The target is Antitoxin VbhA domain-containing protein, from Actinomycetes.

Target sequence: MNTEPSYADLFAGLTIAQKWNVHNNIASHVLDGWAPDRDDIADLTALERGDIDGDEYVRRGLARVDARFPDA

Starting design, an antibody Fv with each chain numbered sequentially: VH: EVQLVESGGGLVKPGGSLKLSCAASGFTFSKAWMSWVRQTPEKRLEWVAMIIPVLNAKYYPDSVKGRFTISRDNAKNTLYLQMSSLRSEDTAMYYCARSKGDHGFEYWGQGTLVTVSS VL: DIQMTQSPASQSASLGESVTITCLASQTISNSLAWYQQKPGKSPQLLIYAADNLEDGVPSRFSGSGSGTKFSFKISSLQAEDFVSYYCQQYDTLPLTFGGGTKLEIK

Predicted complex (target, then binder):
Amino acid sequence: MNTEPSYADLFAGLTIAQKWNVHNNIASHVLDGWAPDRDDIADLTALERGDIDGDEYVRRGLARVDARFPDA
Amino acid sequence: EVQLVESGGGLVKPGGSLKLSCAASGFTFSKAWMSWVRQTPEKRLEWVAMIIPVLNAKYYPDSVKGRFTISRDNAKNTLYLQMSSLRSEDTAMYYCARSKGDHGFEYWGQGTLVTVSS
Amino acid sequence: DIQMTQSPASQSASLGESVTITCLASQTISNSLAWYQQKPGKSPQLLIYAADNLEDGVPSRFSGSGSGTKFSFKISSLQAEDFVSYYCQQYDTLPLTFGGGTKLEIK
């Protein structure tokens, strides 16, 4: 049985307008070859919700890159 | 011109299953926010499913969660609603609808009737 | 879930009169409120979005107002084709919810 990944839970608490903003942001970057994972989407929705600010969003993104390429 | 045409409605017994289709044209279907909205015999309007593109995020009210599944096929410009474990209270006209984040439902199909009766 | 309480459920009026329909939201929905018209045998048609913005092609005798929890929809100078049903709908938060509807009847 194939199960499609679902990110609906990450959008919990967002208004429709906020969901629209996150989905449109993702759509524009996917055309540039970005393949977001669940952590990327979690950070975008947290940023849109106001749980984190832009500096924290960037810090989390950089931490994921550092974890993937630790000796760069 | 935007067009939404529903099909697949019919008479079904309680506990049965039915799959609705909505053929879409006149817009970029793969980028659209699509919903199913139903209208009961008492004329009450009820949103029953939404699918949001790119991530295929799917949302349902508690009344149908676990029984209905929204899906889409971008190659065929078609939206689907798979309904299972149907109940008499699911009897309604089912509409396919498109929305934006700052609008309600700006386009509606003409509907397809689902009757759940013994 | 956000309950939308629409009133009145029905209203009689004469040609040329003005009518007002109201919707109350059980919690704030900001201005994310739509109004629909539904003619018999037809699907709903969007008239007003964001509480007070007329959809393109909608006559100016239709208007909306309100924000937060209290919203009004007004038809000025009623015409024969206006004696149909009207619904409000919040689109702030899932699940999306509709008012119970108002049937407008000619007196």

Every structure here is a model, and every effect on binding is a score-based prediction from such models, not a measurement.

The first candidate carries three VH mutations: P53L and Y59V in CDR-H2, and G101D in CDR-H3. Together they make a poorer predicted binder than the starting design, which stays the running best. Before the change, P53 makes a backbone hydrogen bond to the target's H23, Y59 packs against A8 and K19, and G101 lightly touches I16, A17 and W20. None of the three new residues is placed reliably by the model. Losing the aromatic ring at 59 may contribute, but the mutations cannot be separated.

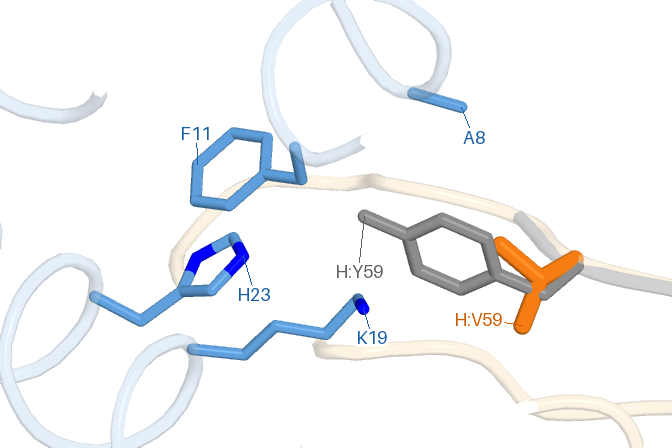
VH Y59V, with the old side chain in gray, the new one in orange and the target's A8, F11, K19 and H23 in blue. In every panel, a dashed line is a polar contact in that particular model; the discussion ignores those that don't recur across predictions.

The next candidate tests CDR-H3 alone, with VH G101I. It is predicted to weaken binding, so the starting design is kept. G101 sits close to the target's I16, A17 and W20 with only slight contact, and the model gives no trustworthy position for the isoleucine. A likely reason is size: a bulky side chain replaces a residue that has none.

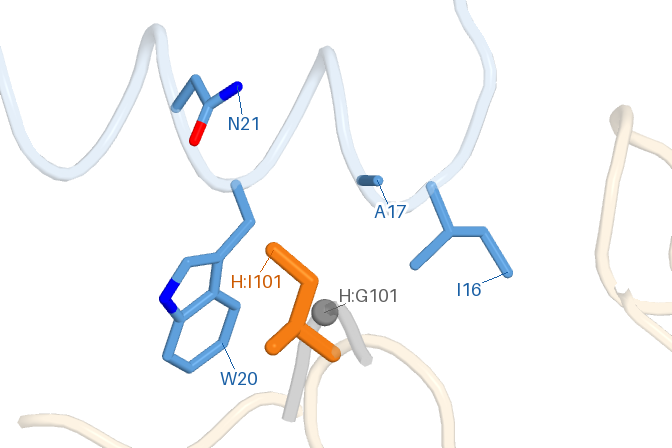
VH G101I, beside the target's I16, A17, W20 and N21.

VH A57I, in CDR-H2, comes next. This candidate is superior by the score and becomes the running best. A57 only grazes the target's H23, while I57 packs on Y7, A8, F11 and H23. Elsewhere, VH L55 loses its contact with I41, and VH K58 loses its salt bridge with E4. The gain probably reflects the larger hydrophobic side chain, which covers a mostly nonpolar patch of the target.

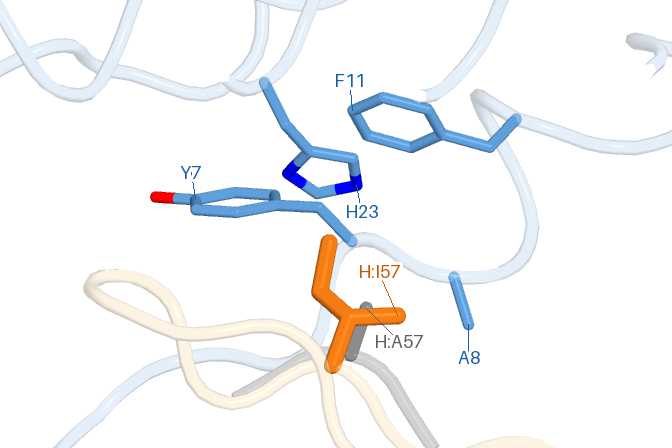
VH A57I, with the target's Y7, A8, F11 and H23.

Two positions along CDR-H2, the mutation is VH Y59F. Predicted binding is stronger, and the mutation is carried forward alongside A57I. Y59 packs on the target's A8 and K19; F59 keeps both and adds F11, while VH L55 regains I41. The two side chains differ by one hydroxyl group, so the less polar ring may simply suit A8 and F11 better.

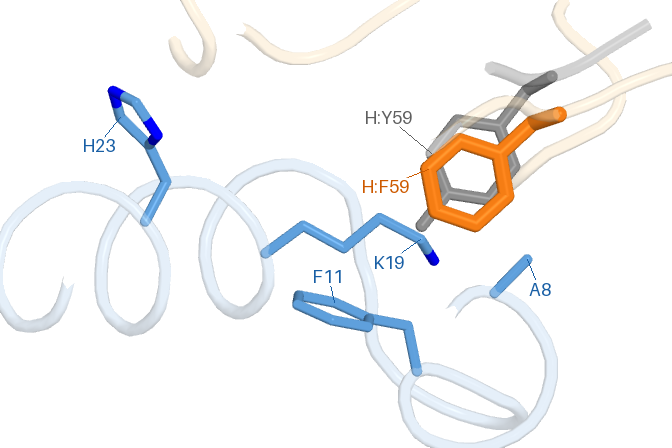
VH Y59F, with the target's A8, F11, K19 and H23.

VH P53N returns to the CDR-H2 position facing the target's H23. The candidate is a far poorer predicted binder, and P53 is retained. In the running best, P53 packs on H23. N53 instead makes a backbone hydrogen bond to H23, and neighboring VH V54 gains one as well. On paper the contacts improve, so they do not explain the large predicted loss.

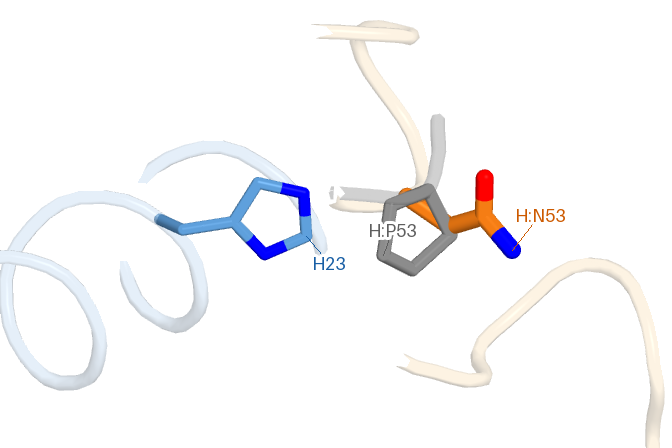
VH P53N, next to the target's H23.

Another candidate combines VH I52T and P53G in CDR-H2 with VL Y91G in CDR-L3. It is expected to be a stronger binder, and all three mutations enter the running best. T52 still packs on the target's H23 and adds a hydrogen bond to it, while G53 makes a backbone hydrogen bond to the same residue. VL position 91 only brushes I16 before and after. VH W33 also gains a hydrogen bond to N24, and VH L55 trades Y7 and I41 for H23. A polar threonine beside H23 is a plausible source of the gain, but the candidate does not show which mutation matters.

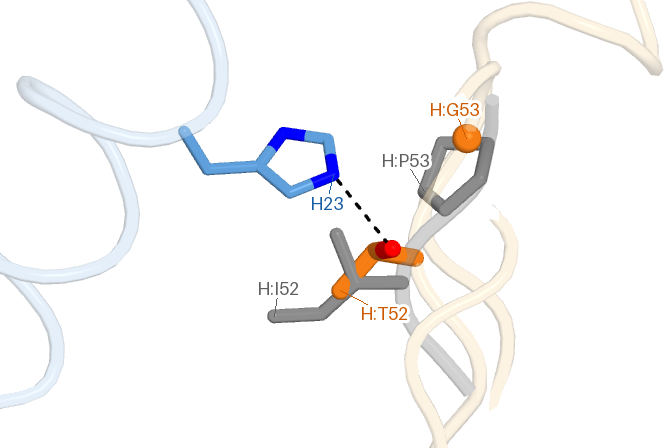
VH I52T and P53G, with the target's H23.

VH F59K revisits the aromatic position in CDR-H2. Its predicted binding is much weaker, so F59 stays. F59 packs on the target's A8, F11 and K19, whereas K59 has no dependable placement in the model. The substitution puts a positive charge where an aromatic ring had been, close to the target's own positively charged K19, which probably accounts for much of the loss.

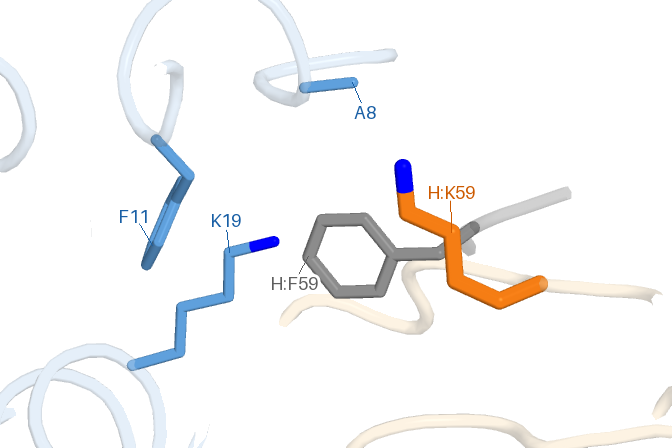
VH F59K, with the target's A8, F11 and K19.

At the start of the same CDR-H2 stretch, the mutation is VH T52L. This candidate is inferior by the score, and T52 remains. Leucine still packs on the target's H23 but lacks the hydrogen bond that threonine makes. VH W33 also loses its hydrogen bond to N24, and VH L55 loses A27 and V30, while VH K31 gains L31. The likeliest reason is that leucine's side chain cannot hydrogen bond.

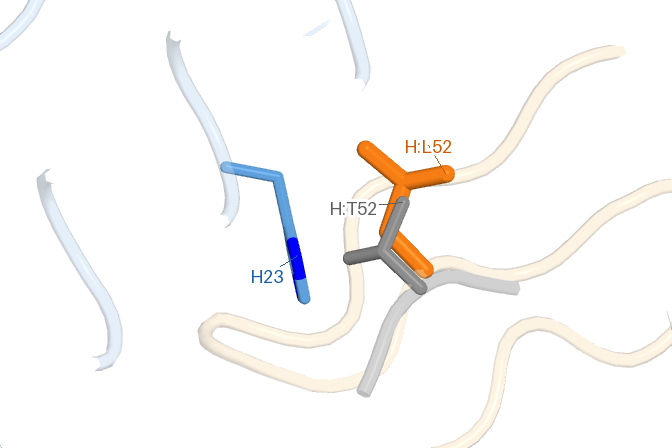
VH T52L, beside the target's H23.

Three mutations are made together here: VH I57A in CDR-H2, VH G101S in CDR-H3 and VL L94I in CDR-L3. The result is a far weaker predicted binder, and the running best is unchanged. I57 packs on the target's Y7, A8 and F11, but A57 merely touches A8. S101 gains packing on W20, and I94 keeps L94's contact with I16. The shrunken hydrophobic side chain at 57 is a reasonable suspect, though the blame cannot be assigned.

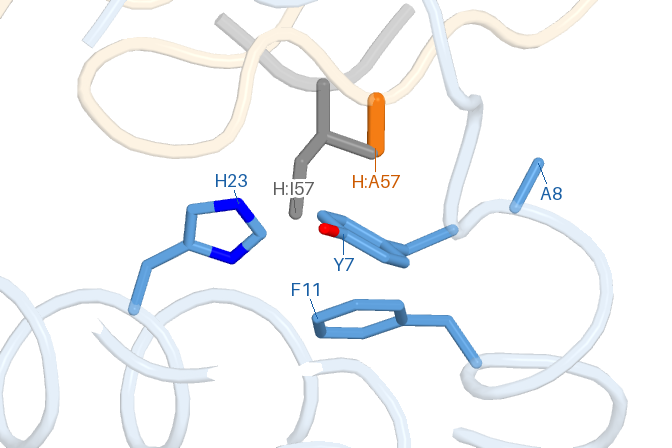
VH I57A, with the target's Y7, A8, F11 and H23.

The following candidate joins VH G53D and F59M in CDR-H2 to VL D92E in CDR-L3. It is predicted to weaken binding severely, and none of the three is kept. D53 loses G53's backbone hydrogen bond to the target's H23, and M59 holds K19 but not A8 or F11. E92 retains the backbone hydrogen bond to I16 and adds packing on T15. Losing the aromatic ring at 59 may be part of the cause, but the effects are entangled.

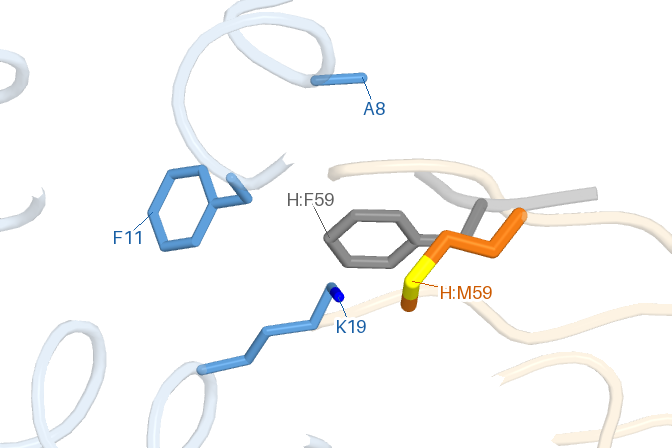
VH F59M, with the target's A8, F11 and K19.

VH G53S tests a small polar side chain in CDR-H2. The score barely distinguishes it from the running best, which is left as it is. S53 gives up the backbone hydrogen bond to the target's H23 and only skims H23 and N24, while VH L55 loses A27 and V30. Serine is still small, which may be why these losses cost so little in the prediction.

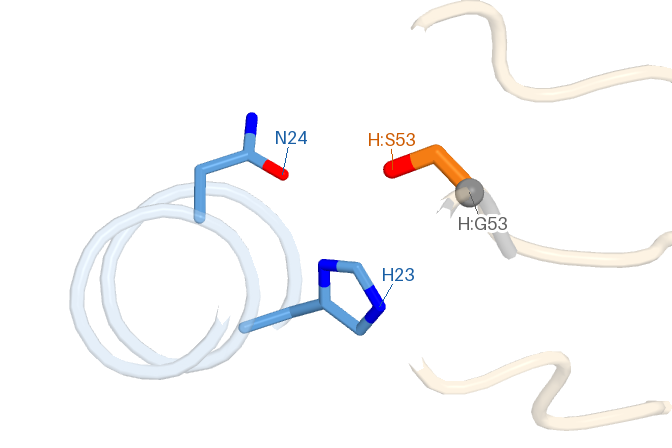
VH G53S, with the target's H23 and N24.

VH V54I enlarges a hydrophobic side chain in CDR-H2. Predicted binding is essentially unchanged, and V54 is kept. V54 packs on the target's A27, V30 and L31; I54 holds A27 and L31 but not V30. Both side chains are nonpolar and similar in size, so a near tie is unsurprising.

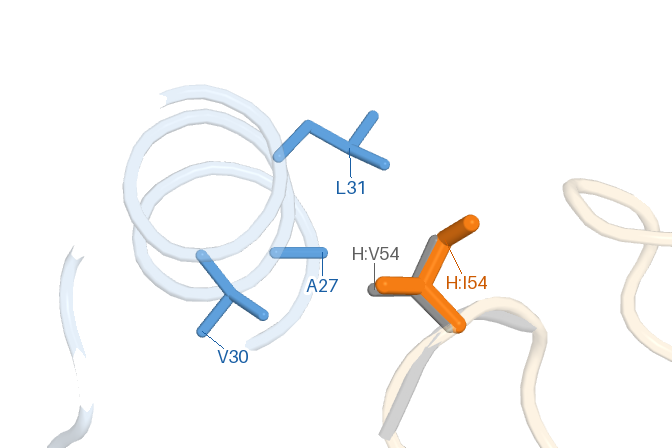
VH V54I, with the target's A27, V30 and L31.

Next door, VH L55I swaps one hydrophobic side chain for its isomer. The candidate matches the running best by the score, and L55 stays. L55 packs on the target's H23, I26, A27 and V30, and I55 keeps all but V30. The equal size and similar hydrophobicity of the two residues probably explain the small effect.

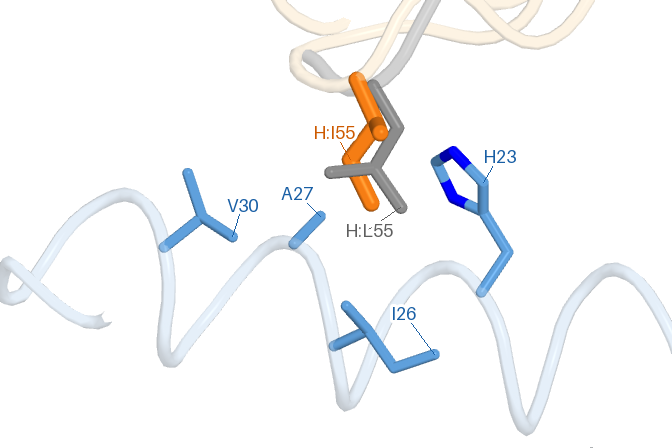
VH L55I, with the target's H23, I26, A27 and V30.

VH T52Q in CDR-H2 is combined with VL D92Y and T93I in CDR-L3. This is a much poorer predicted binder, and the running best stands. Q52 loses T52's hydrogen bond to the target's H23 and makes only faint contact with F11, K19 and H23. Y92 keeps the backbone hydrogen bond to I16 and adds T15, while I93 packs on L14. The longer glutamine may fit poorly beside H23, but three simultaneous mutations leave that open.

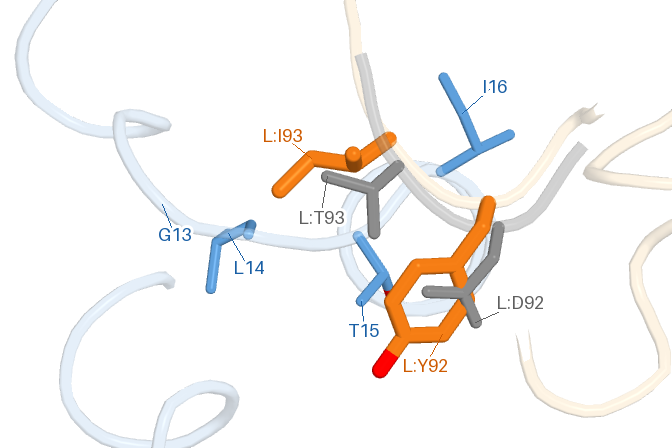
VL D92Y and T93I, with the target's G13, L14, T15 and I16.

Three VH mutations form the next candidate: L55W and K58Y in CDR-H2, with D102E in CDR-H3. It is expected to be a weaker binder, and the running best does not change. W55 reaches the target's Y7, F11, P36 and I41, keeps H23 and I26, and adds a backbone hydrogen bond to H23, but loses A27 and V30. Y58 packs on N2, and E102 keeps D102's contacts with I16 and A17. More contacts accompany a worse prediction, and the contacts alone do not say why.

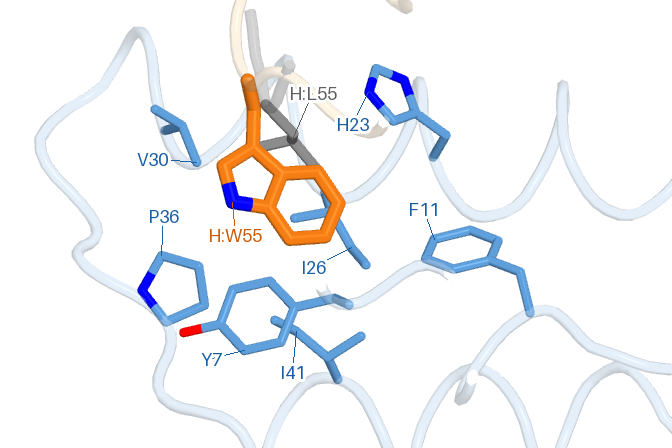
VH L55W, with the target's Y7, F11, H23, I26, V30, P36 and I41.

VH W33F changes the large aromatic residue in CDR-H1. Predicted binding is weaker, so W33 is retained. W33 packs on the target's K19, W20 and H23 and hydrogen bonds to N24; F33 keeps only W20 and H23. VH L55 also loses A27. Phenylalanine is smaller and its side chain cannot hydrogen bond, which fits the lost contacts.

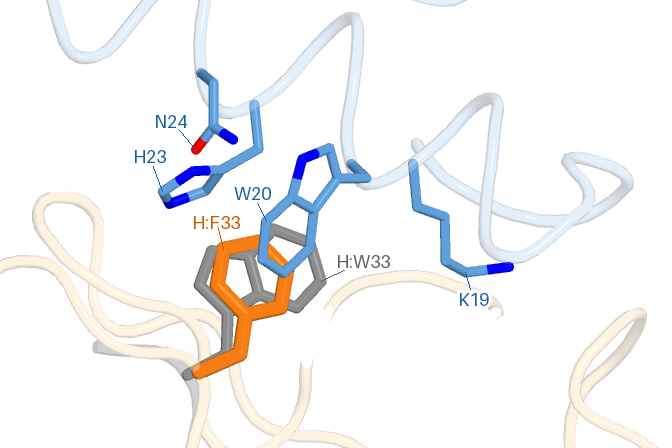
VH W33F, with the target's K19, W20, H23 and N24.

VL L94M alters a hydrophobic side chain in CDR-L3. The score calls it level with the running best, and L94 is kept. L94 packs on the target's I16; M94 does the same and also reaches K19. Both are nonpolar and of similar bulk, so the extra contact seems to add little.

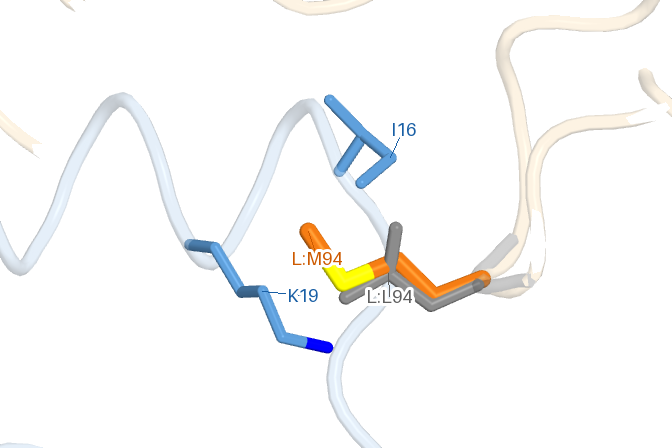
VL L94M, with the target's I16 and K19.

The overall best therefore carries VH I52T, P53G, A57I and Y59F with VL Y91G, and is a far stronger predicted binder than the starting design.

Final design: VH: EVQLVESGGGLVKPGGSLKLSCAASGFTFSKAWMSWVRQTPEKRLEWVAMITGVLNIKFYPDSVKGRFTISRDNAKNTLYLQMSSLRSEDTAMYYCARSKGDHGFEYWGQGTLVTVSS VL: DIQMTQSPASQSASLGESVTITCLASQTISNSLAWYQQKPGKSPQLLIYAADNLEDGVPSRFSGSGSGTKFSFKISSLQAEDFVSYYCQQGDTLPLTFGGGTKLEIK

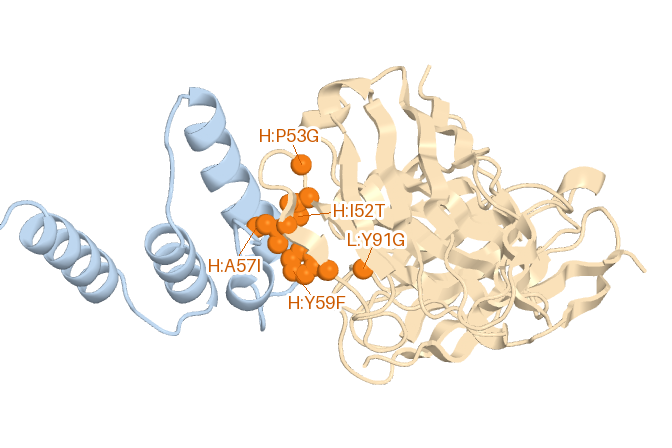
The whole final complex, with the target in pale blue, the binder in pale orange and the side chains that differ from the start as orange spheres.

For this target, the predictions favor a CDR-H2 that lays hydrophobic side chains along the helices and keeps compact, polar-compatible residues near H23. VH 59 wants an aromatic ring, with phenylalanine ahead of tyrosine; lysine is strongly disfavored, and valine and methionine appear only in poorer combinations. VH 57 favors isoleucine over alanine. VH 54 and 55 need medium-sized hydrophobic residues, and valine or isoleucine at 54 and leucine or isoleucine at 55 score alike; tryptophan at 55 is doubtful, having been tried only in company.

Around H23, threonine at VH 52 is favored over leucine. Glycine and serine are equivalent at VH 53, while asparagine scored far worse there in the earlier proline background, so being polar is not enough. At VH 33, tryptophan is preferred to phenylalanine. VH 101 is best left as glycine: isoleucine alone is predicted to hurt, and aspartate and serine occur only in losing combinations.

In the light chain, leucine or methionine at 94 serves the contact with I16. The backbone hydrogen bond from 92 to I16 survives both substitutions tried there, yet both candidates score far worse overall, so aspartate is the safer choice. The share of the gain owed to glycine at 91 remains unknown. Contact counts alone are a poor guide here, since asparagine at VH 53 and the tryptophan combination both add contacts and still score worse.